Mutating a minibinder against a DapH/DapD/GlmU-related protein

The target is a DapH/DapD/GlmU-related protein from Bacteroidaceae.

Target sequence: MIWHKRSSSAYIKYLRKKGIHIGEHCIIRAPRTARIDVSRPSLVTIGNNVDMNMNFQILTHDWASLVFRTKYNDFVNSSGHVTIGNNIYFGTNVVVLKGVTIGDNCVIGACSLVTKNIPANSVAAGVPCRGDMLNR

Starting binder: SKEKWLETISQFLKIKAKEHGMSDEALKKYEKEIRKAVNKSKNKEDLITRLMMLWAKMSENAKNDKEEENAWIFLQAIVEFALYFENN

All structures and binding outcomes here come from computational prediction rather than measurement.

The first variant is E69Y/L83F, in the binder's fourth helix. Binder Glu69 forms a salt bridge with target Arg35, while binder Leu83 rests against target Trp63, Leu66, Leu97 and Thr115. Predicted affinity decreases sharply, and the starting design remains the incumbent, the best so far. No reliable pose emerges, so reasons are guesses: tyrosine gives up the charge pairing, and phenylalanine may fit the leucine's site poorly.

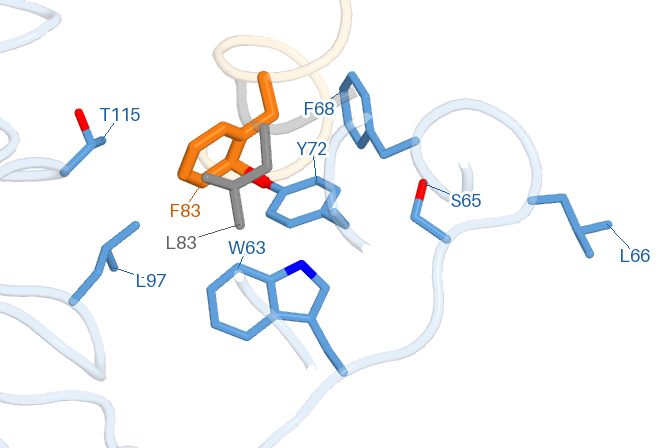
L83F near target Trp63, Leu66 and Leu97, with the old side chain gray, the new one orange and target residues blue. Each close-up shows one of several predicted models, with close polar atoms joined by dashes; some don't hold up in repeat predictions, and the text doesn't count them.

Next comes I48H/E80F/E86W. Ile48, in the third helix, touches target Val127, Glu80 hydrogen-bonds to target Ala64 and Ser65, and Glu86 to target Thr115. The combination is predicted to weaken binding greatly and is dropped. Its placement is uncertain, but three new rings may be hard to accommodate.

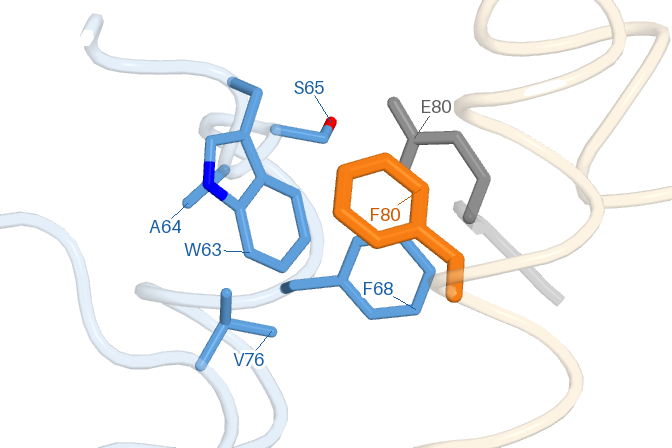
E80F beside target Trp63, Ala64 and Ser65.

M52T/W55Y/E86M changes Glu86 again, along with Met52, which lies on target Val95 and Leu113, and Trp55, which covers target Asn55, Gln57, Asn93 and Val95. Predicted affinity falls steeply, with no dependable pose. Both third-helix side chains shrink, possibly leaving the target's hydrophobic strand residues poorly covered.

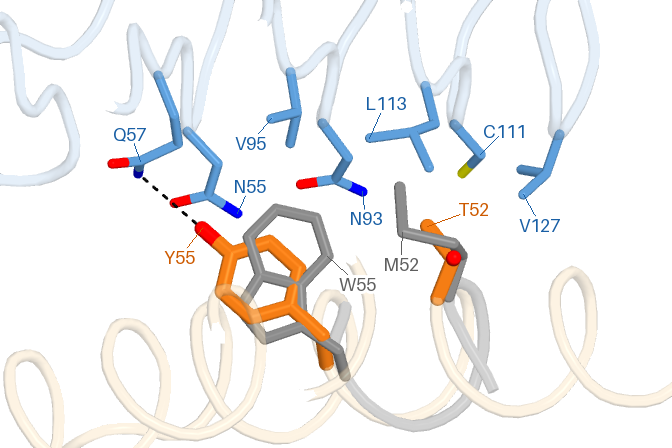
W55Y and M52T near target Gln57, Val95 and Leu113.

In S59D/V79L/E80D, the residues replaced are Ser59, hydrogen-bonded to target Asn55, Val79, nestled against target Trp63 and Leu97, and Glu80. Binding is predicted to weaken severely, and the model cannot settle on a complex. Leucine may crowd its neighbours, while the shorter aspartate at 80 may miss the target's Ala64 and Ser65.

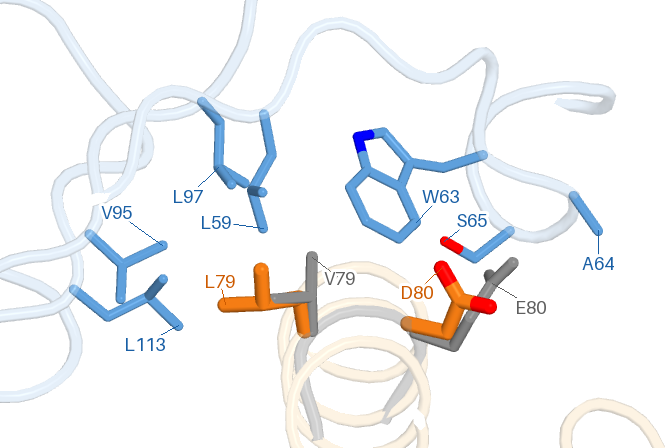
V79L and E80D, laid onto the earlier design's pose, near target Trp63, Ser65 and Leu97.

E60S/E69P/V79R/E86K alters Glu60, which touches target Met54, plus the binder's contacts with Arg35, Leu97 and Thr115. The result is a large decrease in predicted affinity and no trustworthy pose. Proline can disrupt a helix, and arginine brings a charge to a greasy patch, so either could be responsible.

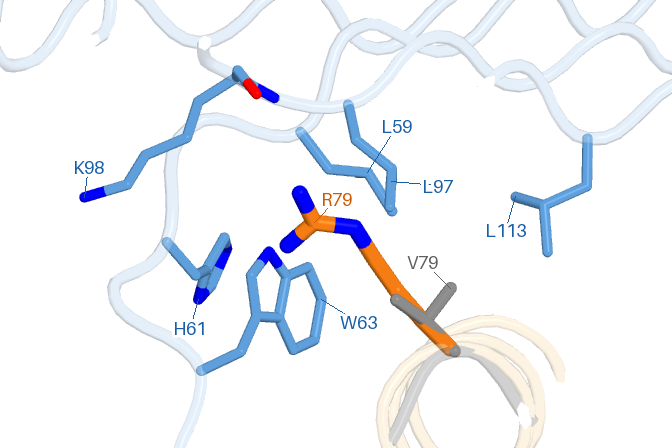
V79R, laid onto the earlier design's pose, near target Trp63 and Leu97.

I48F/V79L swaps two hydrophobic residues, one facing target Val127 and the other target Trp63 and Leu97. This too is predicted to weaken binding greatly. The pose is unresolved, but since both replacements stay nonpolar, size or shape is the likelier problem.

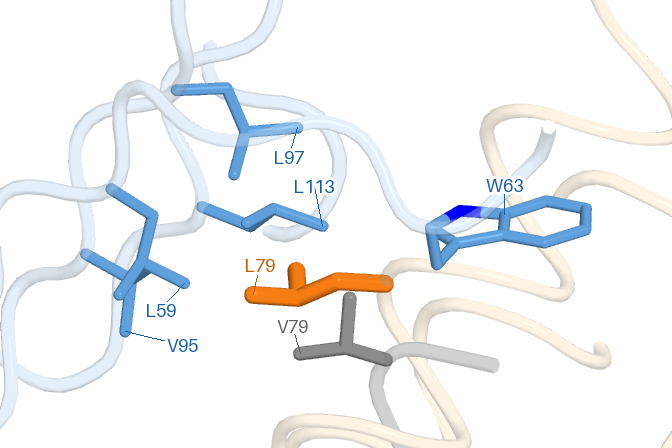
V79L among target Trp63, Val95 and Leu97.

A56E/E69Y/W72R replaces Ala56, next to target Asn93, and both binder residues that engage target Arg35: Glu69 and Trp72, which also touches target His61. Predicted affinity drops a long way. Without a credible pose this is inference, but removing an acid and adding an arginine beside Arg35 could turn attraction into repulsion.

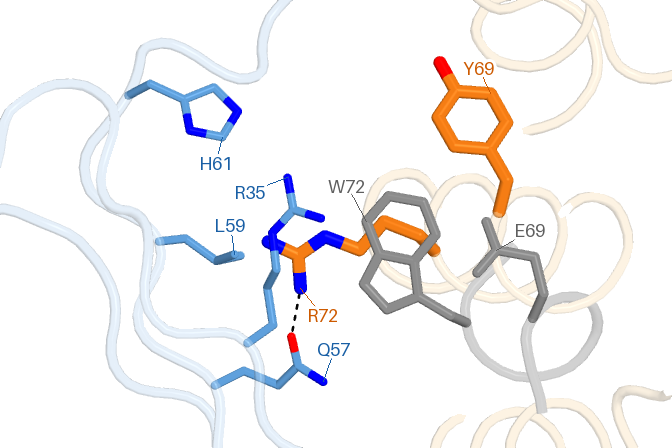
W72R and E69Y near target Arg35 and His61.

I48R/L83S puts polar side chains where the binder meets target Val127 and the patch around target Leu66 and Leu97. Much weaker binding is predicted, and the binder finds no clear position. Neither replacement seems suited to covering nonpolar surface.

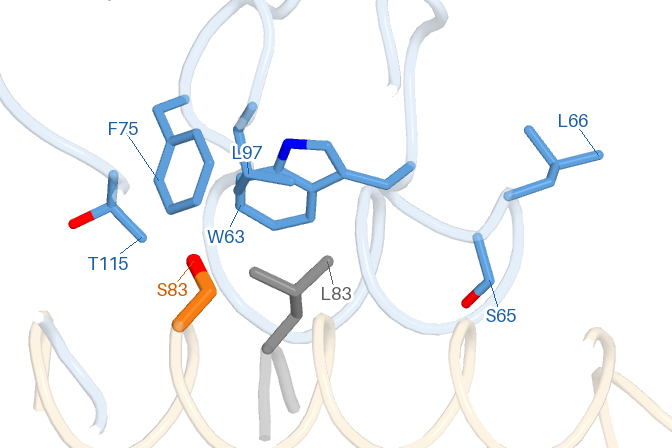
L83S near target Trp63, Leu66 and Leu97.

I48V/E60P/W72Y revisits the binder's contacts with target Val127, Met54, Arg35 and His61. Predicted affinity decreases, though a pose survives. Val48 still touches Val127, Pro60 meets target Met54 and Asn55, and Tyr72 keeps Arg35 while trading His61 for target Leu59. Binder Lys16 gains a hydrogen bond to the target's Trp63 backbone, but the Glu69 salt bridge and a Glu80 hydrogen bond to target Ser65 disappear, which may explain the decline.

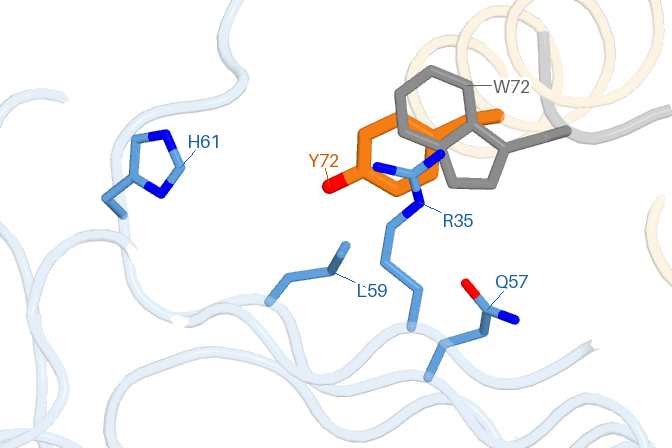
W72Y beside target Arg35, Leu59 and His61.

With Q76W/A82M/L83W, three fourth-helix residues grow. Gln76 and Leu83 both lean on target Trp63, and Ala82 only grazes target Leu113. The variant is predicted to weaken binding and yields no firm pose. So much added bulk may hold the helix away from the target.

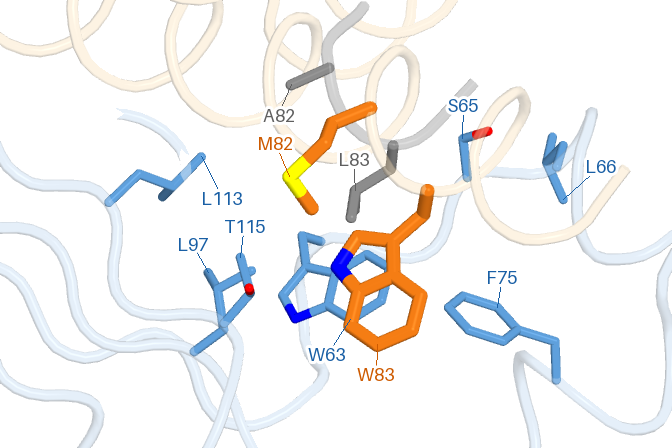
L83W and A82M near target Trp63, Leu97 and Leu113.

E60R/W72D/E80L changes the binder residues facing target Met54, Arg35 and Ser65. Predicted affinity goes down, and the placement is unreliable. Aspartate could in principle pair with Arg35, but it lacks tryptophan's broad surface, and leucine's side chain cannot hydrogen-bond.

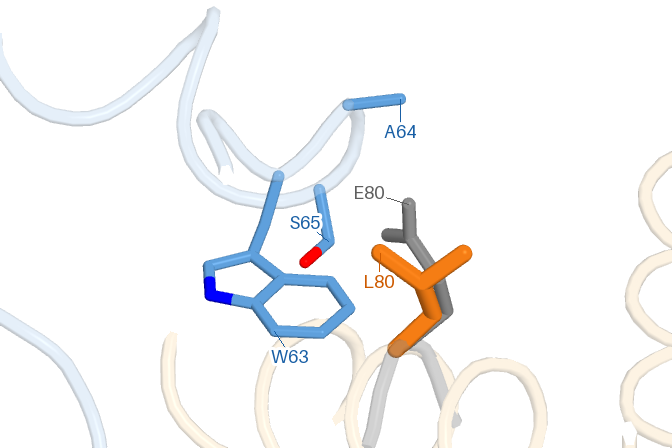
E80L, laid onto the earlier design's pose, beside target Trp63, Ala64 and Ser65.

T49V/L75N/A82S combines two marginal positions, skimming target Val127 and Leu113, with Leu75, which sits on target Gln57, Leu59 and Val95. Binding is predicted to weaken substantially. No convincing complex forms, though a polar amide on that largely hydrophobic spot is the natural suspect.

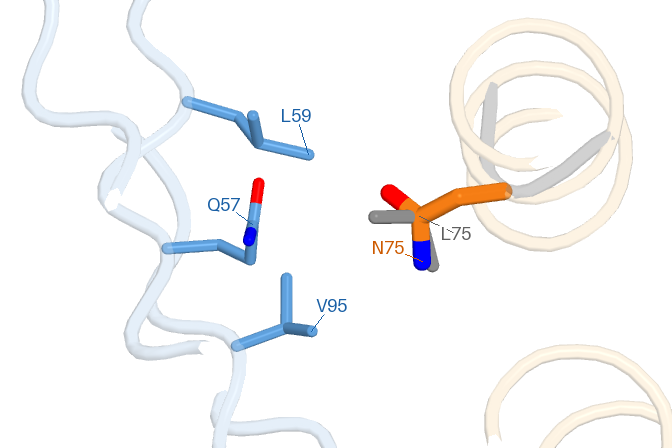
L75N, laid onto the earlier design's pose, near target Gln57, Leu59 and Val95.

E45R/L75M/V79L/Y84W takes in Leu75 and Val79 again, Tyr84, which brushes target Ser65, and Glu45, which forms a salt bridge with target Arg130. Predicted affinity decreases sharply, leaving the pose undefined. Charge reversal beside Arg130 is one plausible cause. V79L has also accompanied a large predicted loss each time it has appeared, although never alone.

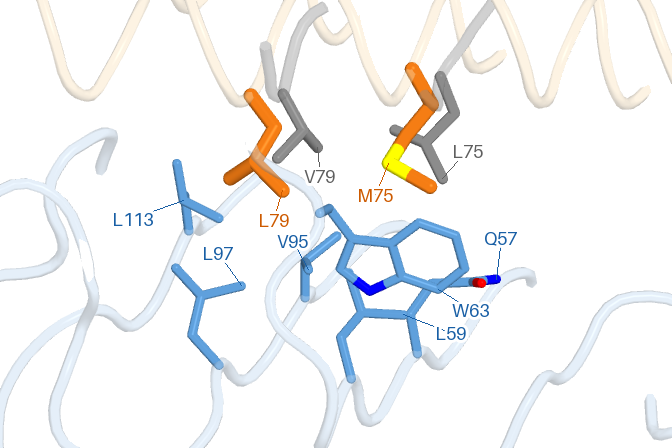
V79L and L75M near target Leu59, Val95 and Leu97.

A56I/S59T/E86K mutates the binder's partners for target Asn93, Asn55 and Thr115. It is predicted to weaken binding greatly, so the starting design is still the incumbent. With no secure pose, one can only suggest that branched side chains crowd the two asparagines, or that lysine is unwelcome near target Lys116.

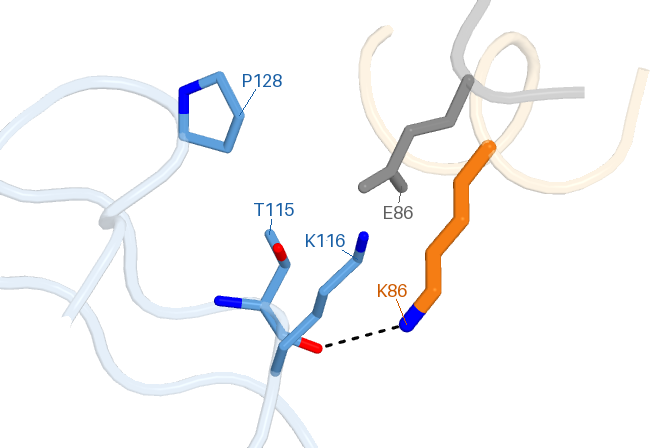
E86K near target Thr115 and Lys116.

E60M/E68S replaces two glutamates, one against target Met54 and one just within reach of target Asn55. Predicted affinity increases, and this variant becomes the incumbent. Met60 touches both Met54 and Asn55, while Ser68 only brushes target Arg35. An uncharged, flexible side chain may suit the Met54 surface better, but the two mutations cannot be separated.

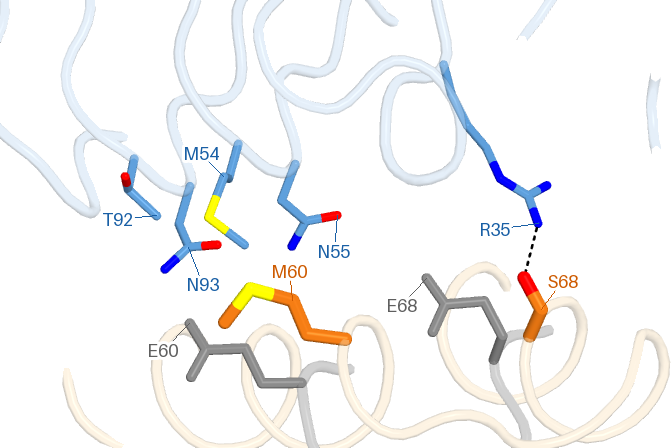
E60M and E68S near target Arg35, Met54 and Asn55.

On that background comes I48L/T49K/Q76L. Ile48 touches target Val127, Thr49 grazes it, and Gln76 contacts target Trp63 and now hydrogen-bonds to target His61. The trio is predicted to strengthen binding and is carried forward. Leu48 and Lys49 keep much the same contacts, and Leu76 lightly touches target Leu59. Binder Glu80 loses some hydrogen bonds but lies against target Ser65, while Leu83 reaches target Phe68 and Phe75. That extra hydrophobic contact may outweigh the lost polar ones.

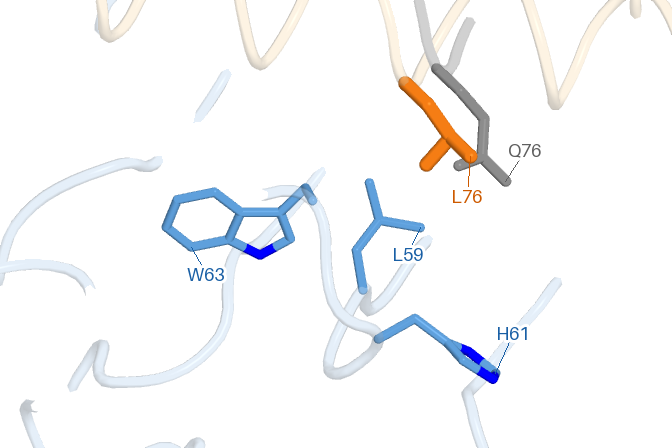
Q76L near target Leu59, His61 and Trp63.

In M53N/K66E/V79A/E80N, Met53 scarcely reaches target Cys111 and Lys66 has no steady partner. Val79 sits on target Trp63 and Leu97, and Glu80 meets target Ser65 and Phe68. Predicted affinity rises, giving a new incumbent. Asn53 and Glu66 make no lasting contact, Ala79 keeps only Leu97, and Asn80 skims target Asp62, Phe75 and Val76. Binder Ile15, Glu45 and Lys49 gain contacts with target Phe68, Pro128 and Val127 respectively, while Met60 and Leu83 lose some. Smaller side chains may let the binder settle differently, though the contacts give no clear explanation.

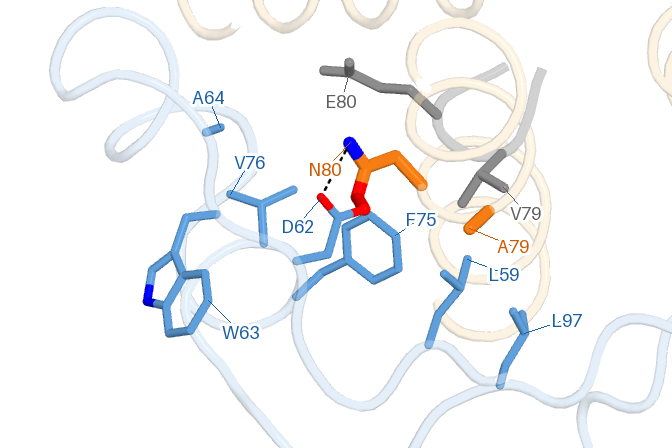
E80N and V79A near target Asp62, Phe75 and Leu97.

K16V/M52F/E86N replaces Lys16, a first-helix residue hydrogen-bonded to the target's Trp63 backbone, Met52, lying across target Val95, Leu113 and Val127, and Glu86, hydrogen-bonded to target Thr115. Binding is predicted to strengthen, and all three are kept. Phe52 retains methionine's partners and adds target Cys111 and Ser112. Val16 and Asn86 make only glancing contacts, and binder Trp55 leaves target Asn93. The ring's wider coverage is a likely contributor, although no variant isolates it.

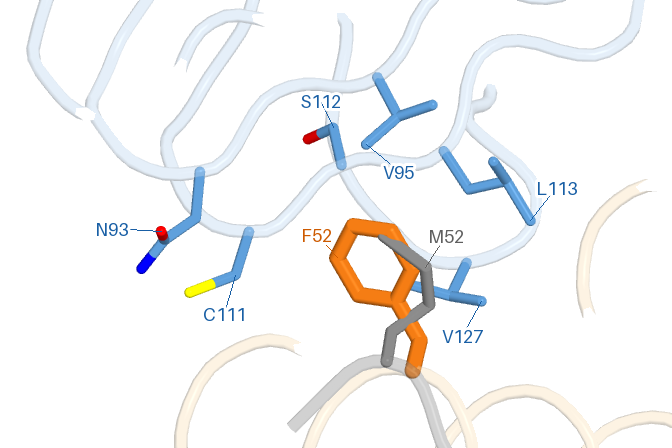
M52F against target Val95, Cys111, Leu113 and Val127.

This last variant is the overall best, with a confidently modelled interface and far higher predicted affinity than the start. It combines E60M/E68S, I48L/T49K/Q76L, M53N/K66E/V79A/E80N and K16V/M52F/E86N.

Final binder: SKEKWLETISQFLKIVAKEHGMSDEALKKYEKEIRKAVNKSKNKEDLLKRLFNLWAKMSMNAKNDEESENAWIFLLAIANFALYFNNN

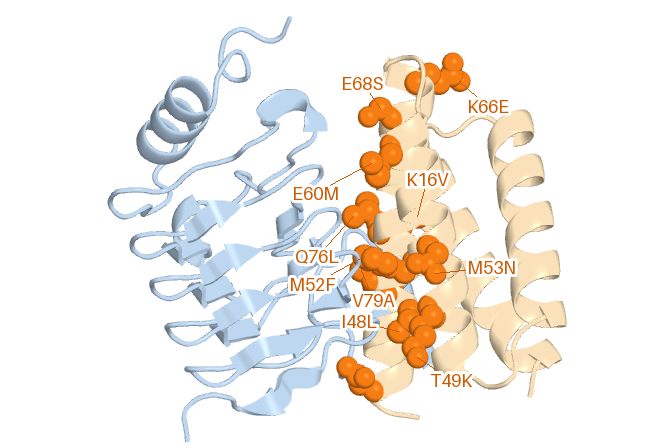
The final complex, with the target pale blue, the binder pale orange and side chains that differ from the start as orange spheres.

The predictions favor hydrophobic cover for the target's Leu59, Val95, Leu97, Leu113 and Val127. The binder supplies it with aromatics at 52 and 55, leucines at 48, 75, 76 and 83, and a small alanine at 79. Its Phe12, Ile15, His20 and Tyr84 meet the target's aromatic cluster of Trp63, Phe68, Tyr72 and Phe75. The favored designs also keep binder Glu45 paired with target Arg130, Glu69 and Trp72 beside target Arg35, and small Ala56 and Ser59 against target Asn93 and Asn55. The original hydrogen bonds from binder positions 80 and 86 appear dispensable.

Because mutations always came in groups, the warnings are tentative. The predictions disfavor larger side chains at binder position 79, rings at 48 or 83, polar residues at 75 or 83, prolines within the helices, and positive charges facing the target's arginines.